# Nanobody variants against a Streptomyces acyl carrier protein

A serine flanked by aspartate and valine is the most distinctive residue of this site on the target, an acyl carrier protein from Streptomyces. In such proteins, this serine normally carries the phosphopantetheine arm.

Target sequence: MNTDTTRDKVESELRALLTERFEVPAELITPQAHVFGDLGLDSVDLMSAVAIMEERHQLTVSDKDLENLLVIGGIIDHFTELLERT

Starting nanobody (VHH) sequence: QWQLVESGGGLVQAGGSLRLSCTASGFTISGLTSAWYRQTAGNEREWVAFIDRAGFIYYAKSVKGRFTISRDNAKNTVYLQMNSLKPEDTAVYYCATHETNRPRRTVKSYWGQGTPVTVSS

Here is the predicted structure of the unmutated complex.
């Protein structure tokens, strides 16, 4: 139950960050979207977005996880998992 | 007017190596994200490697340590060096470039026609 609610909150927050801070058009943000290939971000943009999420939630994303989480749905799933670990 | 042309695919034995090339015409790849994707029959196209416009490089987990992406801006060409090839690397390999327009991000993507790679056991 809370997994779906937590995921919805993470998705909403990530979507707002991408649209408001990084000016990504909302229609491009789909679960299958690749941050580089579909959203037009680069590595600097990605590191900035991750740092903002880490600060807001007092989390740490390992460099290994970051390299493998370049698709929006996977990013949402990863942050949801981290938040549910308490 | 514009195109990406892949070359270098073919048949190779497991453990072997291939070097794929992708040359752009009608536009300049400098400052764009360049990428390799692959697709097996009946499956969706999957990403393999990216080199972003700042030169940072990312690999899919399944190829990391075996494949190397590089870019030669003077030749308008991106490469994929594939070492220690496995039968599961058999696919059609596609080159792509992604252009981001600012200030409102829109993405224009250029795709090649694909070059088949077969790795025999």
């Amino acid at each position: 139950m809370n997994t779906d609610t937590t995921r919805d909150k993470v998705e909403s927050e990530l979507r707002a960050l991408l649209t408001e801070r990084f000016e990504v058009p909302a229609e491009l943000i789909t679960p299958q979207a690749h941050v580089f290939g579909d959203l037009g971000l680069d590595s600097v943009d990605l590191m900035s977005a991750v740092a903002i999420m880490e600060e807001r939630h007092q989390l740490t994303v390992s460099d290994k996880d970051l390299e493998n989480l370049l698709v929006i749905g996977g990013i949402i799933d990863h942050f949801t998992e981290l938040l549910e670990r308490t | 007017q514009w195109q990406l042309v892949e070359s270098g695919g073919g048949l190779v034995q497991a453990g072997g190596s291939l070097r794929l090339s992708c040359t752009a015409s009608g536009f300049t790849i400098s400052g764009l994200t360049s990428a390799w994707y692959r697709q097996t029959a009946g499956n969706e196209r999957e990403w393999v490697a990216f080199i972003d416009r700042a030169g940072f490089i990312y690999y899919a987990k399944s190829v990391k340590g075996r494949f190397t992406i590089s870019r030669d801006n003077a030749k308008n060409t991106v490469y994929l060096q594939m070492n220690s090839l496995k039968p599961e690397d058999t696919a059609v390999y596609y080159c792509a470039t992604h252009e981001t327009n600012r200030p409102r991000r829109t993405v224009k993507s250029y795709w090649g026609q694909g070059t088949p790679v077969t790795v025999s056991s």

Numbering runs sequentially along each chain, without an antibody scheme, making that serine target S43. All structures and outcomes were computed by a prediction model, and none was confirmed experimentally.

## Round 1: R53K + A54L + Y58F

Together, the CDR2 edits R53K + A54L + Y58F were predicted to strengthen binding over the starting design, which the model could not place reliably. Binder K53 now formed a salt bridge with target D42, while L54 rested against target V44. F58 sat among target F36, S43, L46 and L70, a mostly hydrophobic patch suited to an aromatic ring. No edit could be credited individually, and all were carried forward as the running best.

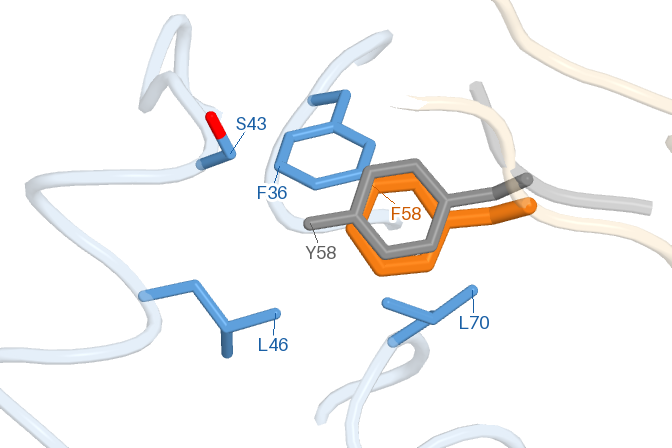
Y58F beside target F36, S43, L46 and L70, with the old side chain gray, the new one orange and target residues blue. In every panel, a dashed line is a polar contact in that particular model; the text follows the consensus of the predictions, so the two can differ.

## Round 2: F50N

F50N, in CDR2, was expected to reduce affinity sharply. The phenylalanine had lain against target H34, F36 and G37, and with asparagine no dependable complex emerged. A small polar amide probably could not cover this surface of rings and glycine backbone.

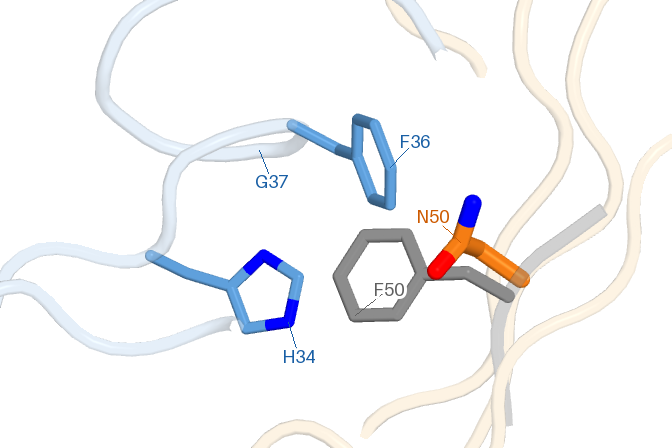
F50N near target H34, F36 and G37.

## Round 3: F50M + D52Y + F58A

With F50M + D52Y + F58A, the nanobody was far less likely to bind, by the model, and its placement became uncertain. The edits removed the rings that met target F36, along with binder D52, which had hydrogen-bonded to the backbone and side chain of target S43. Any of these losses could have mattered.

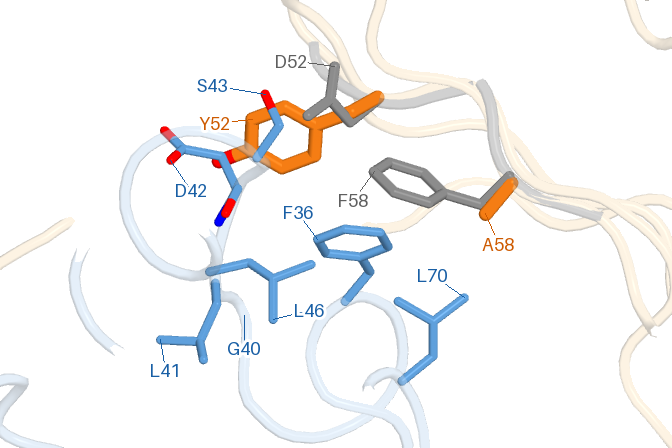
D52Y and F58A laid onto the earlier pose, near target F36, D42, S43 and L70.

## Round 4: D52S + R104Q

D52S + R104Q was predicted to weaken binding greatly and yielded no reliable arrangement. Serine may have been too short to keep the hydrogen bonds to target S43. In CDR3, R104 had touched target P25 and formed a salt bridge with target E27, which neutral glutamine cannot make.

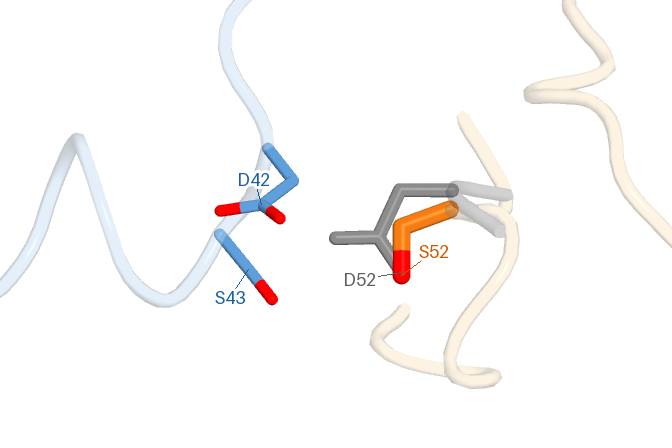
D52S beside target D42 and S43.

## Round 5: F58R + V107P

By the score, F58R + V107P was far inferior, and its position on the target was unresolved. Arginine put a charge where F58 had met the hydrophobic patch. Proline replaced a valine that had leaned on target D38 and L39, and may also have distorted CDR3.

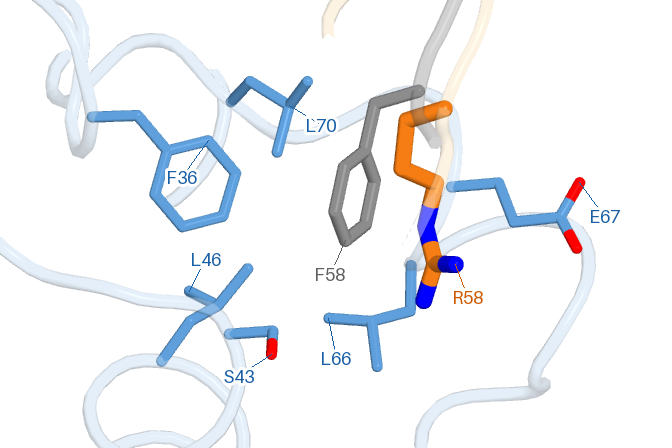
F58R among target F36, S43, L46 and L70.

## Round 6: F50H

F50H was predicted to diminish binding severely, leaving no trustworthy complex. Histidine retains a flat ring but is smaller and more polar than phenylalanine, suggesting that the surface at target H34, F36 and G37 needed more than aromatic character.

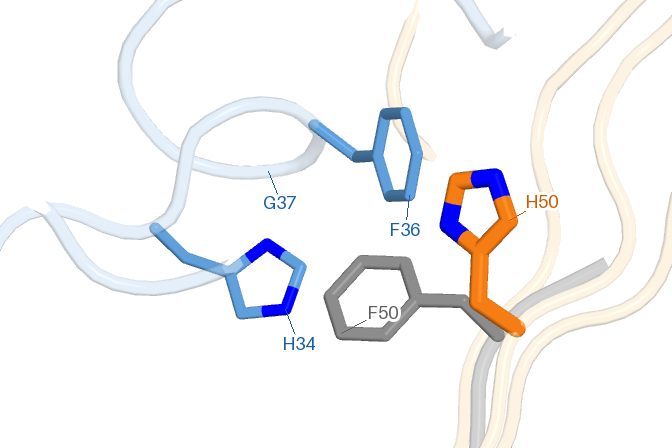
F50H next to target H34, F36 and G37.

## Round 7: F58A + Y59S + V107T

A large reduction in affinity was expected for F58A + Y59S + V107T, which the model could not dock convincingly. Alanine removed the ring from the hydrophobic patch, and threonine added polarity beside target D38 and L39. Binder Y59 had only grazed target E67, although its share of the loss was not isolated.

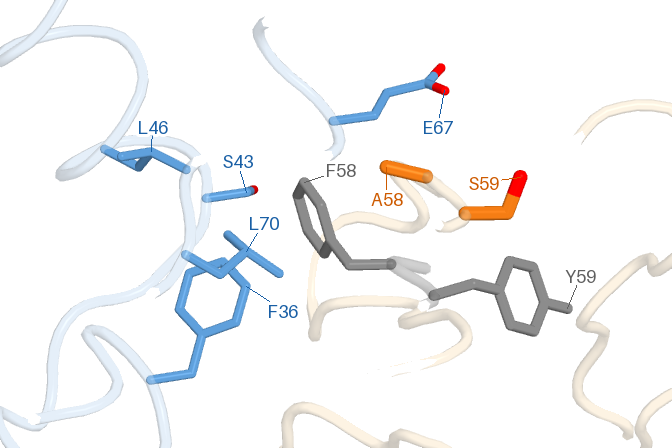
F58A and Y59S with target F36, S43, L46, E67 and L70.

## Round 8: F50S + R104A

F50S + R104A made binding much less likely, by the model, with no credible placement. These small side chains probably could neither cover target H34, F36 and G37 nor reach target P25 and E27. The round 1 design remained the running best.

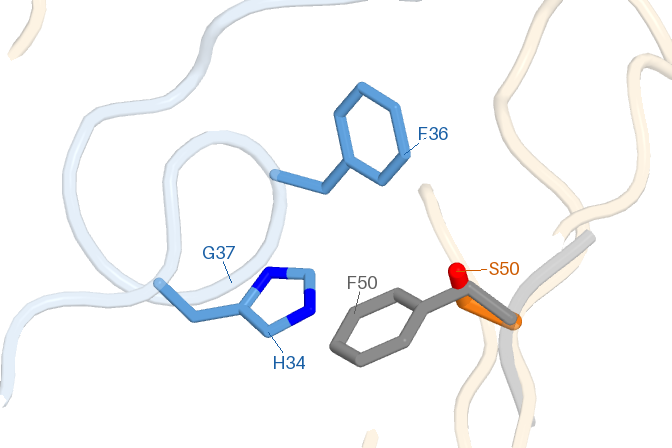
F50S facing target H34, F36 and G37.

## Round 9: F58Y + H98F

F58Y + H98F was predicted to boost binding and became the running best. Tyrosine, the starting residue at binder position 58, kept the contacts with target F36 and L70, gave up L46 and hydrogen-bonded to S43. In CDR3, F98 lay against target G37 as histidine had. The added hydrogen bond, a more hydrophobic cover for the glycine, or both may explain the gain.

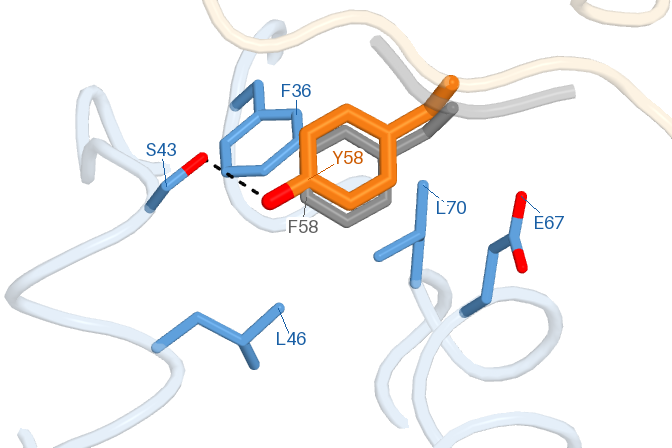
F58Y amid target F36, S43, L46 and L70.

## Round 10: R105K

R105K, in CDR3, was inferior by the score. Arginine had hydrogen-bonded to the backbone of target F22 and G40, lain along V24 and L41, and formed a salt bridge with D45. Lysine merely brushed the target, and binder R104 lost contact with target P25. Charge alone appeared insufficient, probably because lysine lacks arginine's broad spread of hydrogen-bond donors.

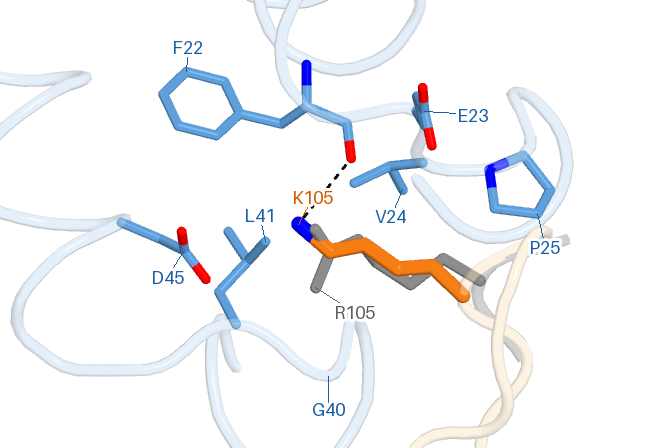
R105K with target F22, V24, G40, L41 and D45.

## Round 11: L54P + F98I

L54P + F98I was expected to reduce affinity substantially. Proline kept leucine's contact with target D42 but lost V44, while I98 still met target G37. Despite some new packing elsewhere, binder Y58 lost its hydrogen bond to target S43, and binder K53 and R105 lost packing against target D42 and L41, respectively. Proline may have disturbed CDR2, but isoleucine could also have contributed.

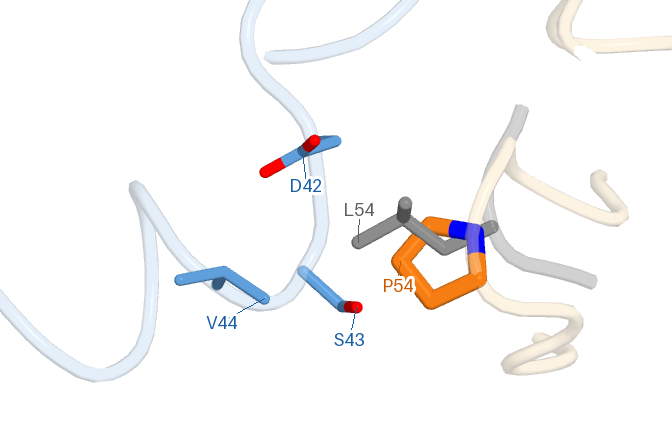
L54P alongside target D42, S43 and V44.

## Round 12: Y58R + F98I + T100R

Weaker binding was predicted for Y58R + F98I + T100R, and the nanobody shifted on the target. Binder R58 retained target F36 but lost L70 and S43, and I98 only skimmed the area around target G37. Binder R100 preserved threonine's contacts with target G40, adding a hydrogen bond to the target F22 backbone and a salt bridge with D45. These gains apparently did not offset the losses.

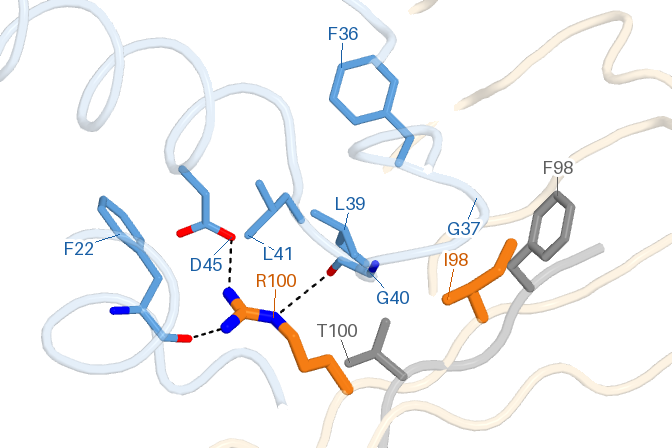
T100R and F98I near target F22, G37, G40 and D45.

## Round 13: Y59L

Y59L, in CDR2, left the nanobody less likely to bind, by the model. Neither residue touched the target consistently, so the contacts did not explain the result.

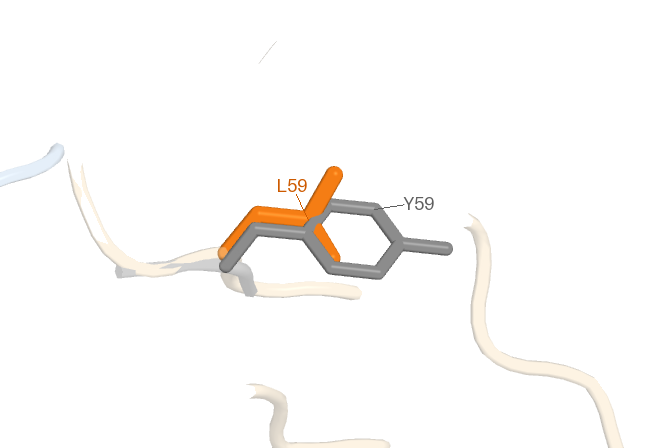
Y59L, with no target residue close enough to draw.

## Round 14: F50Y + R104W

F50Y + R104W was predicted to diminish binding greatly, and the complex became uncertain. The added hydroxyl may have fitted poorly against target H34, F36 and G37, while tryptophan could not preserve the salt bridge to target E27.

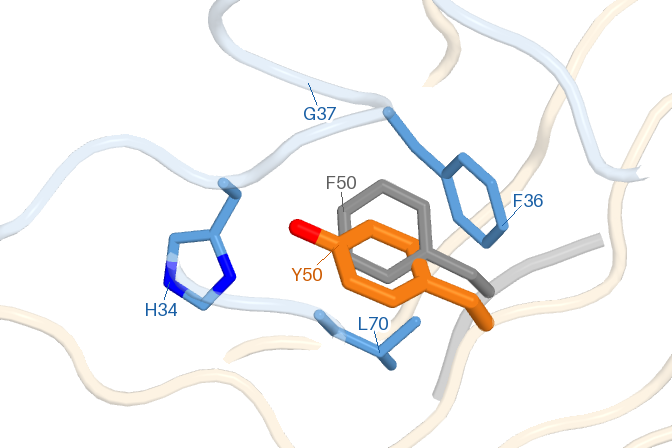
F50Y beside target H34, F36, G37 and L70.

## Round 15: F50N + T100S + R105F

F50N + T100S + R105F was far inferior by the score and could not be placed reliably. F50N had already been damaging alone. In addition, serine trimmed a methyl group beside target G40, and phenylalanine lacked the charge and donors that R105 had offered target D45, F22 and G40. The round 9 design stayed the running best.

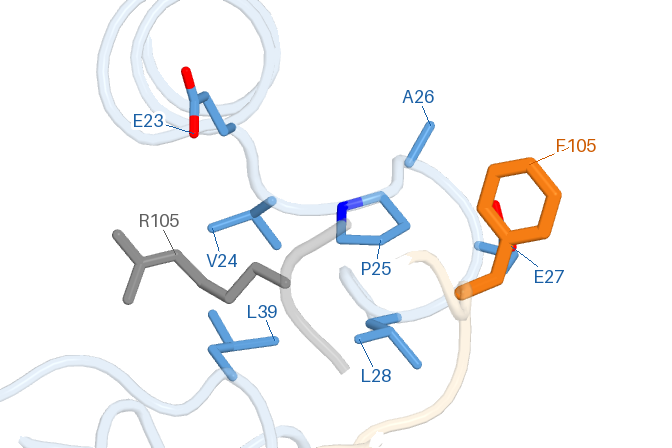
R105F laid onto the earlier pose, near target E23, V24, P25 and L39.

## Round 16: D52E

D52E was expected to enhance affinity greatly and was carried forward. Glutamate kept the hydrogen bonds to target S43 and added packing against target F36, D42 and S43. Binder K53 gained a hydrogen bond to the target G40 backbone, while R104 lost contact with target P25. The extra methylene probably allowed a closer fit that outweighed the nearby like charge of target D42.

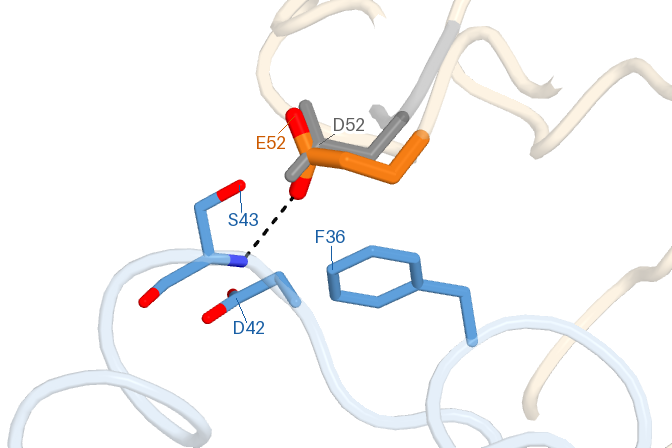
D52E with target F36, D42 and S43.

## Round 17: Y58H

Y58H was predicted to weaken binding sharply. Histidine still met target F36 and L70 and hydrogen-bonded to S43, so its own contacts did not explain the drop. However, binder K53 lost its hydrogen bond to target G40 and its packing against target D42, suggesting that the smaller ring changed how CDR2 sat.

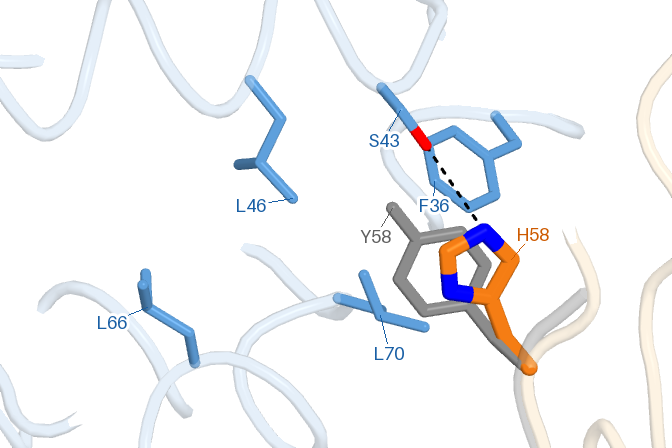
Y58H among target F36, S43, L46 and L70.

## What the target wants from a binder

The round 16 design was the overall best, far superior to the start by the score and with a confidently modelled interface. It differed from the start by D52E + R53K + A54L + H98F.

Final sequence: QWQLVESGGGLVQAGGSLRLSCTASGFTISGLTSAWYRQTAGNEREWVAFIEKLGFIYYAKSVKGRFTISRDNAKNTVYLQMNSLKPEDTAVYYCATFETNRPRRTVKSYWGQGTPVTVSS

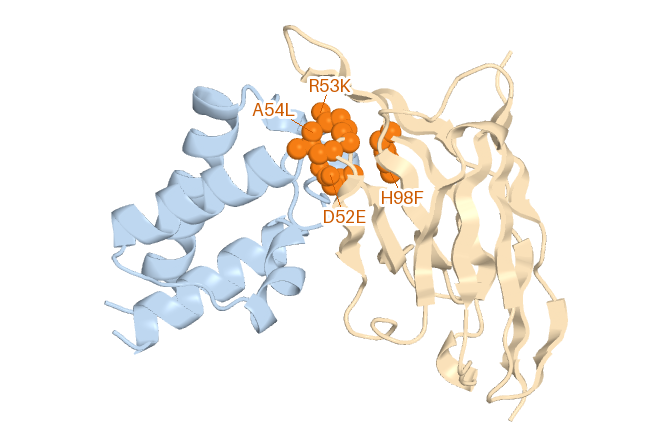
The whole final complex, with the target pale blue, the binder pale orange and side chains differing from the start as orange spheres.

The predictions favored aromatic cover around target F36 and G37, supplied by binder F50, Y58 and F98. Target S43 was best served by glutamate at binder position 52, supported by a hydrogen bond from Y58 and packing from F56. Beside them, binder K53 met target G40 and D42, and hydrophobic L54 covered target V44.

In CDR3, the predictions favored hydrogen bonds to the target backbone, from T100 to target G40 and from R105 to target F22 and G40. Binder W47 lay against target H34 and L70, and binder K64 and R102 formed salt bridges with target E67 and E23, respectively, although these positions were never varied.

Single edits argued for avoiding asparagine or histidine at binder position 50, histidine at 58, leucine at 59 and lysine at 105. The predictions also disfavored proline at 54 or 107 and loss of the ring at 58, but that evidence came only from combined edits.